# A nanobody against an allophycocyanin-like protein

A glutamate projects from an acidic helix of the target, an allophycocyanin-like protein from Synechococcales. The starting nanobody surrounds it with a methionine, a tryptophan and an arginine.

Target sequence: MSAPSSDTIRQLAAKAQVLGLPQHPNLSKSTRHLLQQADQERRLLSSSEIQSLCQHSGVMTAPLEQLQGQAHQLVNQARQDLLEAKPHLVKPGGALYPEHRAEACWRDCFHFLRVCCYAVAVAQPKFTNPEGMAALGELYAALGVPVDGLLLALARLQELAAQSYSESAPSLDAELLDEAFCELRSQINACVVTSC

Starting nanobody: EVQLLESGGGEVQPGGSLRLSCAASGFTFSEYMMSWYRQAPGKQREWVSVIWRSGRTFYAESVKGRFTISRDNAKNTLYLQMSSLRAEDTAVYYCVRLARNDIENGYTEKTYWGQGTLVTVKP

Co-folded model of the target and the binder:
């Protein structure tokens, strides 16, 4: 199978928009604009943005702020737990070898957590963009991304995030996070296998 | 009116076991996430465990492997099975119904706390 061109990779990457919320018909224009801008900047939501979004959705602000503040720590812990259990993943022949593939996996995990936080903030766990997810699947295939390894990392991250959120949130908002991760993992899994 | 009535507290020796129960009424029990909190003398309330509507459970690190939260939706009852009890587990234990938001109907339901049941682990 021939390697795809760098132009093909760039085109797929440009189309691989995971976040569908900026086009979601049930969200107000101001909410869609806010999320589009945060996603373009690839950043977590500010405290004022969380307050504004949660005022409309009814999600509790303080637990979500705490979750976002732990985002890098949660990704790092998921990485450590996965590699402790499966150290072969980062060795020659492993799904996350060489090092740049592992680093891309952890970076993607952070950004997947980021968009799940957006979904929670607006209480819309069905948040993905179908065309963007299809392009992401093609991109992952073209780059040889080890989707099985990524899904293992995301499953661990989901568990850690749910644990952290459950500790800080005396509310049902933690289930929204779980549903958002389930939506995401199901869409990613459709590139390889079915189910979530 | 929401009511949460804890029972099953008492004195126990170190290493012993107790089972706490919480009888719930005044709401549709199966629609709520339920939790246990505890408060030792002179300390802040601390989260112990939660059980989600789906049945998923999460535990504070200090009790993981020793405590088991469960629910019986047919009996509107929340449980906490405690084993390998230690002196530091001495506290008043609270049954908690966690807040629920209903965005489509625009309301937020508050968190409700039971009166608590005392667990004393003798030194």
């Amino acid at each position: 199978m021939s390697a795809p061109s760098s132009d093909t990779i760039r085109q797929l990457a440009a189309k691989a928009q995971v976040l569908g919320l900026p086009q979601h018909p049930n969200l107000s224009k101001s909410t869609r604009h806010l999320l589009q801008q945060a996603d373009q900047e690839r950043r977590l939501l500010s405290s004022s943005e969380i307050q504004s979004l949660c005022q409309h959705s009814g999600v509790m602000t303080a637990p979500l702020e705490q979750l976002q503040g732990q985002a890098h720590q949660l990704v790092n812990q998921a990485r450590q737990d996965l590699l402790e259990a499966k150290p072969h993943l980062v060795k020659p022949g492993g799904a996350l070898y060489p090092e740049h593939r592992a680093e891309a996996c952890w970076r993607d995990c952070f950004h997947f957590l980021r968009v799940c936080c957006y979904a929670v903030a607006v209480a819309q766990p069905k948040f993905t963009n179908p065309e963007g997810m299809a392009a992401l699947g093609e991109l992952y295939a073209a780059l040889g991304v080890p989707v099985d390894g990524l899904l293992l990392a995301l499953a661990r991250l989901q568990e850690l995030a749910a644990q952290s959120y459950s500790e800080s949130a005396p509310s049902l908002d933690a289930e929204l996070l779980d549903e958002a991760f389930c939506e995401l993992r199901s869409q990613i899994n459709a590139c390889v296998v079915t189910s979530c | 009116e929401v009511q949460l009535l804890e029972s099953g507290g008492g004195e126990v020796q170190p290493g012993g076991s107790l089972r706490l129960s919480c009888a719930a009424s005044g709401f549709t029990f199966s629609e709520y996430m339920m939790s246990w909190y505890r408060q030792a003398p002179g300390k802040q309330r601390e989260w112990v465990s939660v059980i989600w509507r789906s049945g998923r459970t999460f535990y504070a690190e200090s009790v993981k492997g020793r405590f088991t939260i469960s629910r019986d939706n047919a009996k509107n009852t929340l449980y906490l099975q405690m084993s390998s009890l230690r002196a530091e587990d001495t506290a008043v234990y609270y049954c908690v119904r966690l807040a629920r938001n209903d965005i489509e109907n625009g309301y937020t339901e508050k968190t409700y706390w039971g009166q608590g049941t005392l667990v004393t682990v003798k030194p």

That glutamate is target E175, and its partners are binder M33 in CDR1 and W52 and R53 in CDR2. Nearby, CDR3 lies along target P170, S171 and L172 and reaches toward target S57 and G58. Numbering is sequential along each chain, with no antibody scheme, and every change is made in the binder.

All structures and outcomes here come from computation, and none has been measured. Each candidate is built from and compared with the current lead, the best design so far.

## The acidic helix and the edge of the site

Is R53V/I103L a gain or a loss for binding? It is predicted to be a loss, so the starting design stays the current lead.

Binder R53 packs against target L172 and E175, holding the latter through a salt bridge and a backbone hydrogen bond. Valine is short and uncharged and cannot supply that bridge. In CDR3, I103 rests against target S57 and A123, where leucine would offer similar hydrophobicity in a different shape. The candidate cannot be placed reliably on the target, so its new contacts are unknown. The lost charge is a plausible cause, but the two changes are not separated.

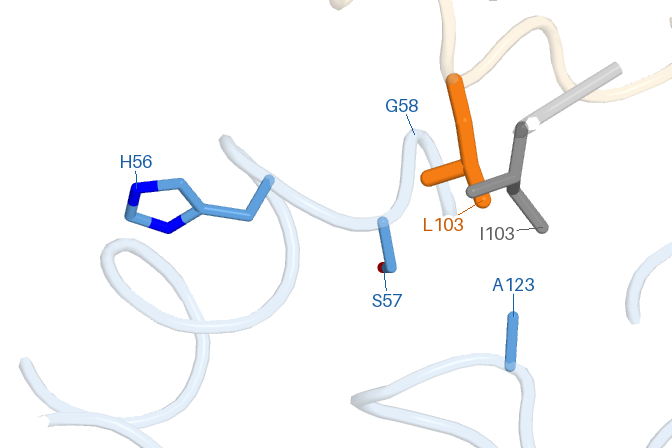
I103L overlaid on the earlier pose, with the old side chain gray, the new one orange, and target H56, S57, G58 and A123 blue. Each close-up shows one of several predicted models, with close polar atoms joined by dashes; only those that persist from model to model count as bonds in the text.

Does W52F/E109L improve affinity for the target? Yes, predicted affinity improves, and both changes enter the current lead.

In CDR2, W52 lies against target A162, A174, E175 and D178. The smaller F52 gives up A162 and keeps the rest. An aromatic ring can suit this acidic surface because alanine and the carbon stems of acidic side chains offer nonpolar packing. Around it, binder R53 gains a salt bridge to target E179, binder R56 packs against target D178, and binder F58 meets target E159. Position 109 in CDR3 makes no lasting contact as either residue. The smaller ring may let CDR2 settle better, although an indirect contribution from E109L remains possible.

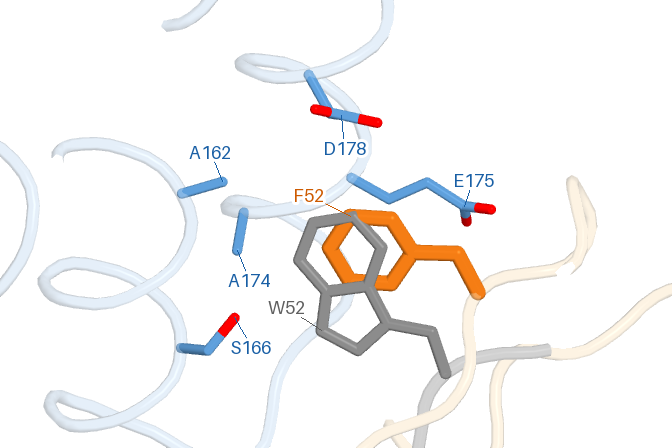
W52F beside target A162, S166, A174, E175 and D178.

Does F52G/T108A damage the interface? Yes, binding is expected to suffer badly, and neither change is kept.

Glycine removes the ring that covers target A174, E175 and D178, and it makes the CDR2 backbone more flexible. T108 in CDR3 only grazes target G58, so alanine has less to lose there. No dependable bound structure emerges. The missing ring is the likelier cause, though this pair cannot establish that.

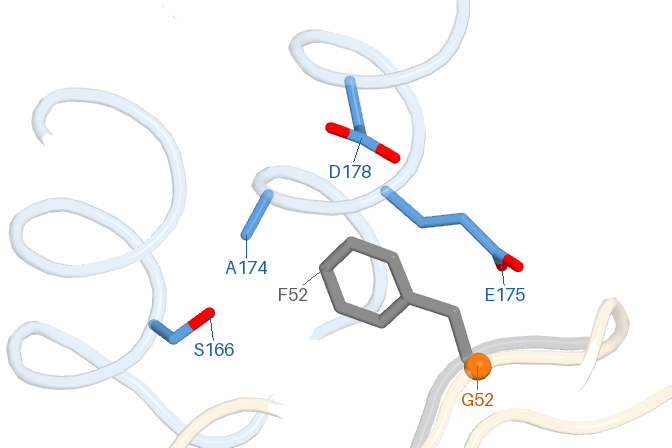
F52G overlaid on the earlier pose, near target S166, A174, E175 and D178.

Would you call R53N/Y59Q a gain or a loss? The prediction is a large loss, and the current lead stands.

Binder R53 now forms salt bridges with target E175 and E179. Asparagine can donate hydrogen bonds but lacks arginine's reach and charge. Binder Y59, also in CDR2, has a backbone hydrogen bond to target Q163, which glutamine could in principle preserve. The modelled complex is too uncertain to show what survives. Both candidates that remove R53 fare worse, suggesting that its charge matters, but each carries a second change.

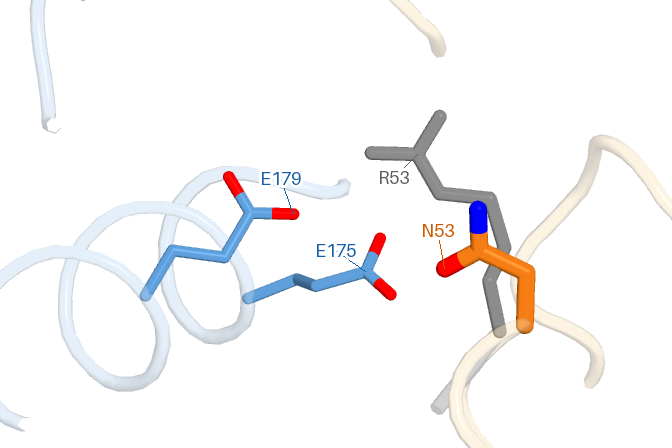
R53N overlaid on the earlier pose, near target E175 and E179.

## The proline loop and the neighbouring helix

Can you tell whether Y107R/T111V improves affinity? It does in the model, and both CDR3 changes are carried forward.

Binder T111 only brushes target P170, whereas V111 packs against it. Valine replaces threonine's hydroxyl with a methyl group, a natural match for proline's nonpolar ring. Binder L98 also trades its contact with target S171 for one with L172. Neither tyrosine nor arginine at binder position 107 holds a steady contact, although added positive charge might suit this acidic site. The benefit cannot be assigned to either change alone.

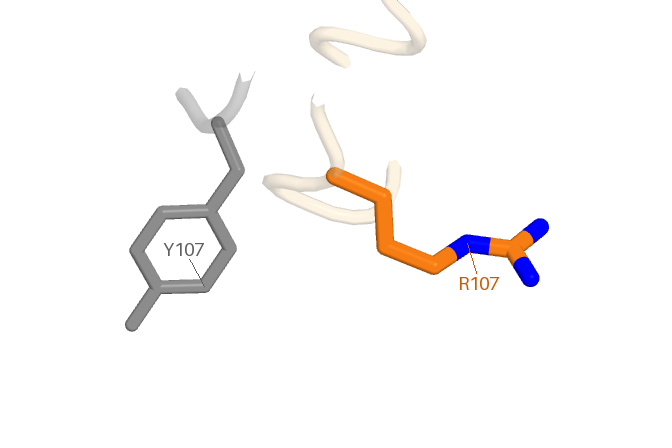
Y107R, with no target residue close enough to be drawn.

Does F52W/S54R harm the interface? Yes, modelled binding suffers greatly, so the pair is dropped.

Binder F52 fits against target A174, E175 and D178, while its CDR2 neighbour S54 lightly touches E175. Both become bulkier, and the candidate finds no convincing position on the target. Arginine might seem attractive beside an acidic helix, but it needs room as well as an opposite charge. Since the starting design accommodates W52, crowding from R54 or from the combination is a reasonable guess.

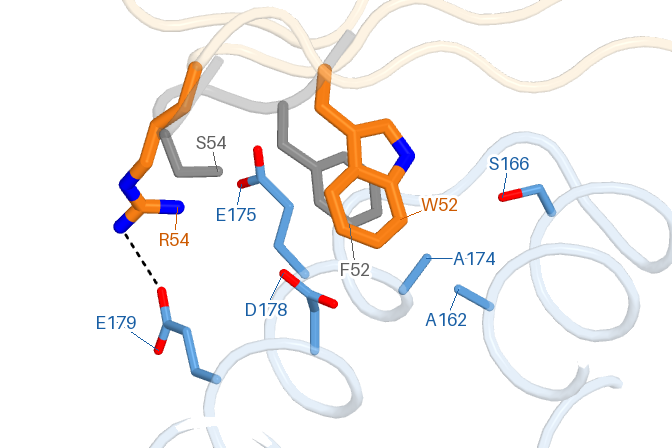
F52W/S54R beside target A162, S166, A174, E175, D178 and E179.

In your view, is A99G a gain or a loss for binding? It is a computed gain, and G99 joins the current lead.

Just before this change, A99 in CDR3 makes only glancing contact with target L172. G99 forms backbone-to-backbone hydrogen bonds with target P170 and L172, and binder R100 gains a salt bridge to target D173. As the only change, glycine earns the credit. It has no methyl group to accommodate and allows backbone angles that alanine disfavors, which probably lets the two chains lie closer together.

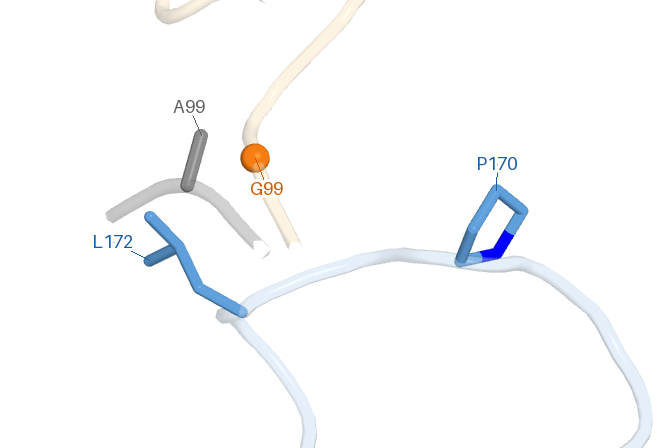
A99G beside target P170 and L172.

Does L98Q raise the affinity of this binder? No, predicted affinity drops sharply, and leucine stays.

Binder L98 packs against target P170, immediately beside the backbone bonds of binder G99. Glutamine puts a polar amide where a hydrocarbon was, and an amide is costly to shield from water without a hydrogen-bond partner. That may weaken this stretch of CDR3, though there is no trustworthy structure in which to check.

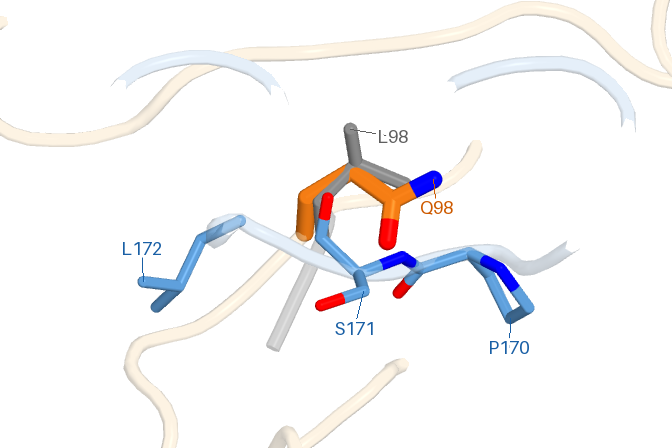
L98Q overlaid on the earlier pose, near target P170, S171 and L172.

Would L98Q/N105G damage the interface? Yes, binding is predicted to suffer severely, and the current lead is unchanged.

The leucine against target P170 is again replaced, and again the binding arrangement is unresolved. N105 in CDR3 has no stable target contact to lose. L98Q alone produces a large decline, so it could explain this one, and glycine at binder position 105 offers no evident rescue.

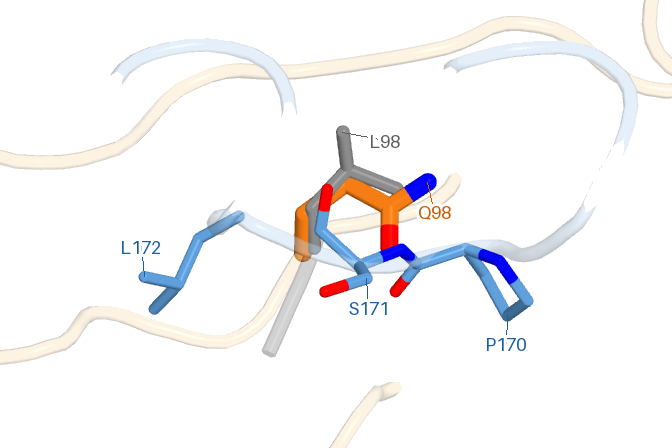
L98Q from the L98Q/N105G candidate, overlaid on the earlier pose near target P170, S171 and L172.

## CDR2 around target E175

Does F52S amount to a gain or a loss? It is a heavy loss in the model, so F52 is retained.

Serine is small and polar and cannot cover target A174, E175 and D178 as phenylalanine does. The candidate has no well-defined bound position. This change isolates binder position 52 and supports the inference from F52G/T108A that the ring provides packing on which CDR2 depends.

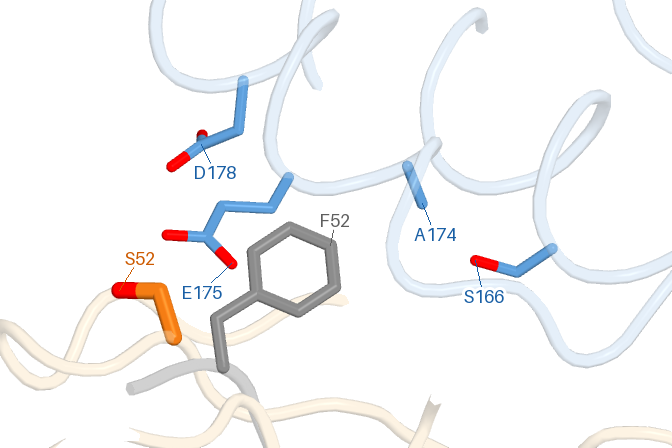
F52S beside target S166, A174, E175 and D178.

Is affinity improved by S54H/N105G? No, computed affinity drops, and both changes are set aside.

Binder position 54 skims target E175 whether it is serine or histidine, and binder position 105 has no persistent contact in either form. The contacts therefore do not explain the decline. Histidine's bulk or extra CDR3 flexibility from glycine could contribute.

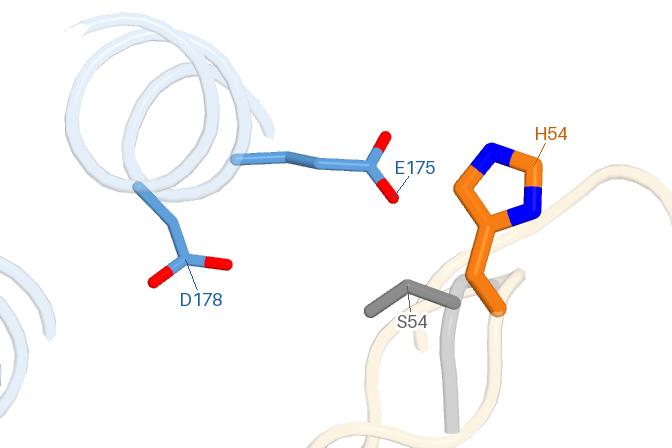
S54H beside target E175 and D178.

## CDR3 across the target's loops

Can you say whether R107Y damages the interface? It does, with a steep fall in predicted binding, so R107 remains.

In the current lead, binder R107 only grazes target S57 and G58, yet restoring tyrosine leaves the candidate without a reliable placement. Such light contacts do not account for so large an effect. Arginine may help through longer-range attraction to the acidic surface or through the shape of CDR3.

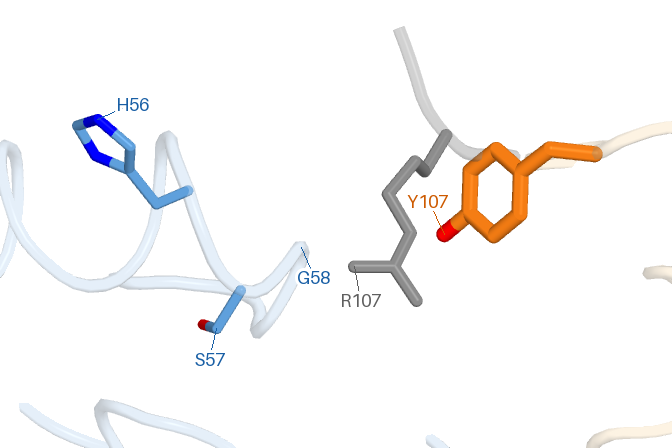
R107Y overlaid on the earlier pose, near target H56, S57 and G58.

Is S54H/L98Q a gain for binding, or a loss? A large loss is predicted, and neither change is adopted.

Histidine replaces a serine at the fringe of target E175, while glutamine replaces the leucine against target P170. The new contacts cannot be read with confidence. The outcome resembles that of L98Q alone, so there is no need to assume a major role for S54H.

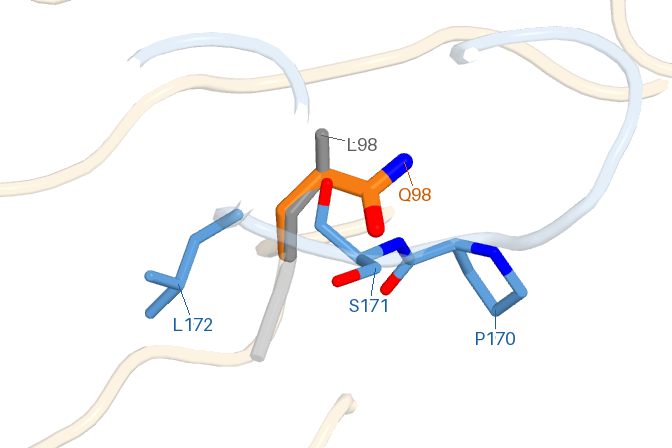
L98Q from the S54H/L98Q candidate, overlaid on the earlier pose near target P170, S171 and L172.

Would L98Q/V111T improve affinity? No, modelled affinity falls, and the current lead holds.

Binder L98 and V111 both pack against target P170. In this candidate Q98 still does, while T111 loses steady contact. Binder W47 and E61 lose their contacts with target Q163, and binder F58 leaves target D178. In return, binder M33 meets target S171, and binder R53 and R56 gain salt bridges to target E179 and E159, respectively.

Glutamine can therefore reach the proline, though it is probably a poorer partner than leucine. The decline is milder than with L98Q alone, perhaps because the nanobody settles differently, but the added salt bridges do not restore predicted binding.

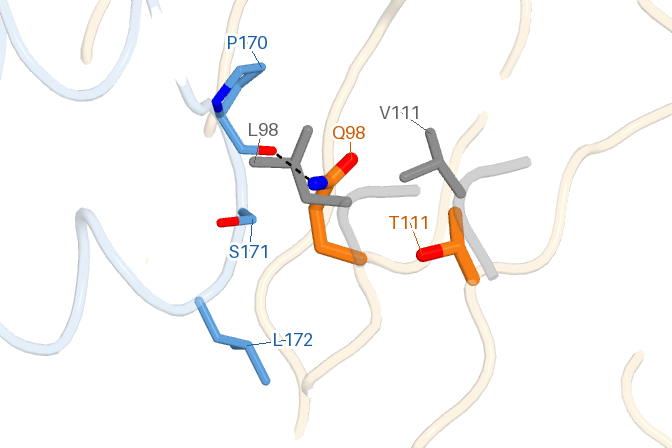
L98Q/V111T beside target P170, S171 and L172.

Is the interface damaged by R107Y/V111T? Yes, binding is expected to suffer, so R107 and V111 are kept.

Binder Y107 loses arginine's light touch on target S57 and G58, and binder T111 exchanges packing against target P170 for a hydrogen bond to its backbone. Binder F58 shifts from target D178 to Q163, while binder E61 loses its hydrogen bond to Q163. Binder R53 gains a salt bridge to target E179, and binder K64 no longer sits near the like charge of target R156.

This decline is also milder than the one without V111T. The evidence for arginine at binder position 107 is thus firmer than that for valine at 111, whose value seems to depend on its surroundings.

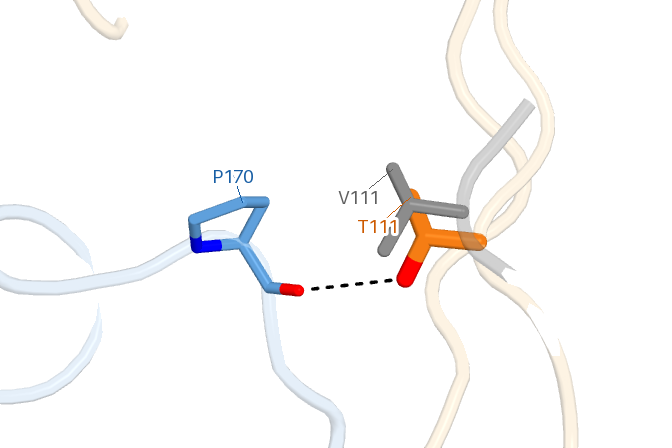
V111T beside target P170.

## The helix face at target A174 and D178

Would you judge F52H a gain or a loss? The model gives a large loss, and phenylalanine stays.

Histidine keeps an aromatic ring but is smaller and more polar, and it is mostly uncharged near neutral pH. No credible bound arrangement is found. Together with F52S, this suggests that the patch formed by target A174, E175 and D178 favors nonpolar coverage despite its acidic groups.

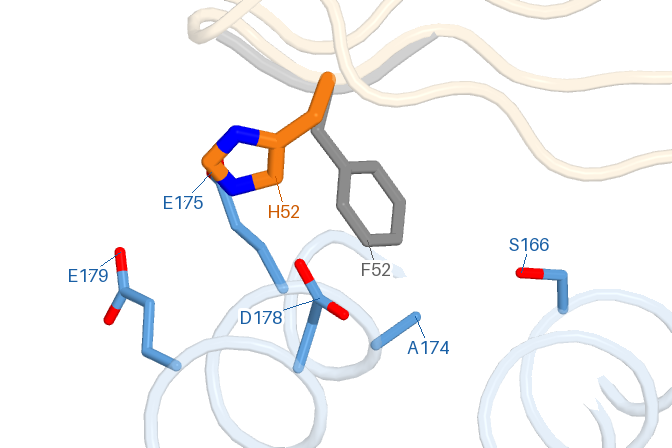
F52H overlaid on the earlier pose, near target S166, A174, E175, D178 and E179.

## The whole interface

The best design overall carries W52F/A99G/Y107R/E109L/T111V. It is predicted to bind far better than the starting nanobody, with moderate confidence in the modelled interface.

Final nanobody: EVQLLESGGGEVQPGGSLRLSCAASGFTFSEYMMSWYRQAPGKQREWVSVIFRSGRTFYAESVKGRFTISRDNAKNTLYLQMSSLRAEDTAVYYCVRLGRNDIENGRTLKVYWGQGTLVTVKP

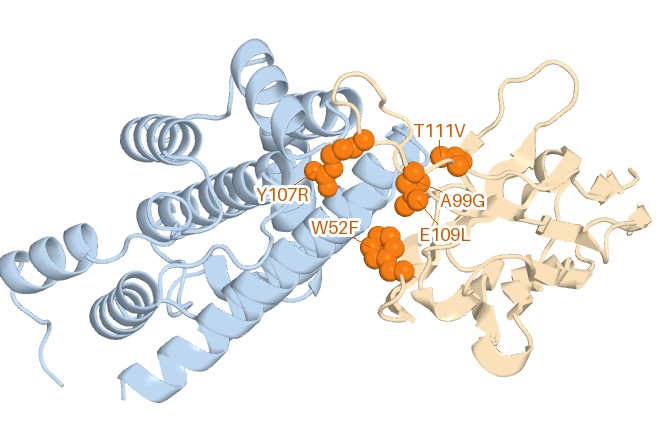
The final complex, with the target pale blue, the binder pale orange, and side chains that differ from the start shown as orange spheres.

At the acidic helix, the predictions favor phenylalanine at binder position 52, flanked by positive charges: binder R53 for target E175 and binder R56 for target D178. Binder M33, W47 and F58 add nonpolar packing, although they, like R56, are never varied.

Around target P170, they favor leucine at binder position 98 and glycine at 99 for close backbone pairing, with binder R100 reaching target D173. They also prefer arginine at binder position 107 and, less certainly, valine at 111.

They argue against small or polar residues at binder position 52 and against glutamine at 98. On the weaker evidence of paired changes, they also discourage removing the charge at binder position 53 or adding bulk at 54.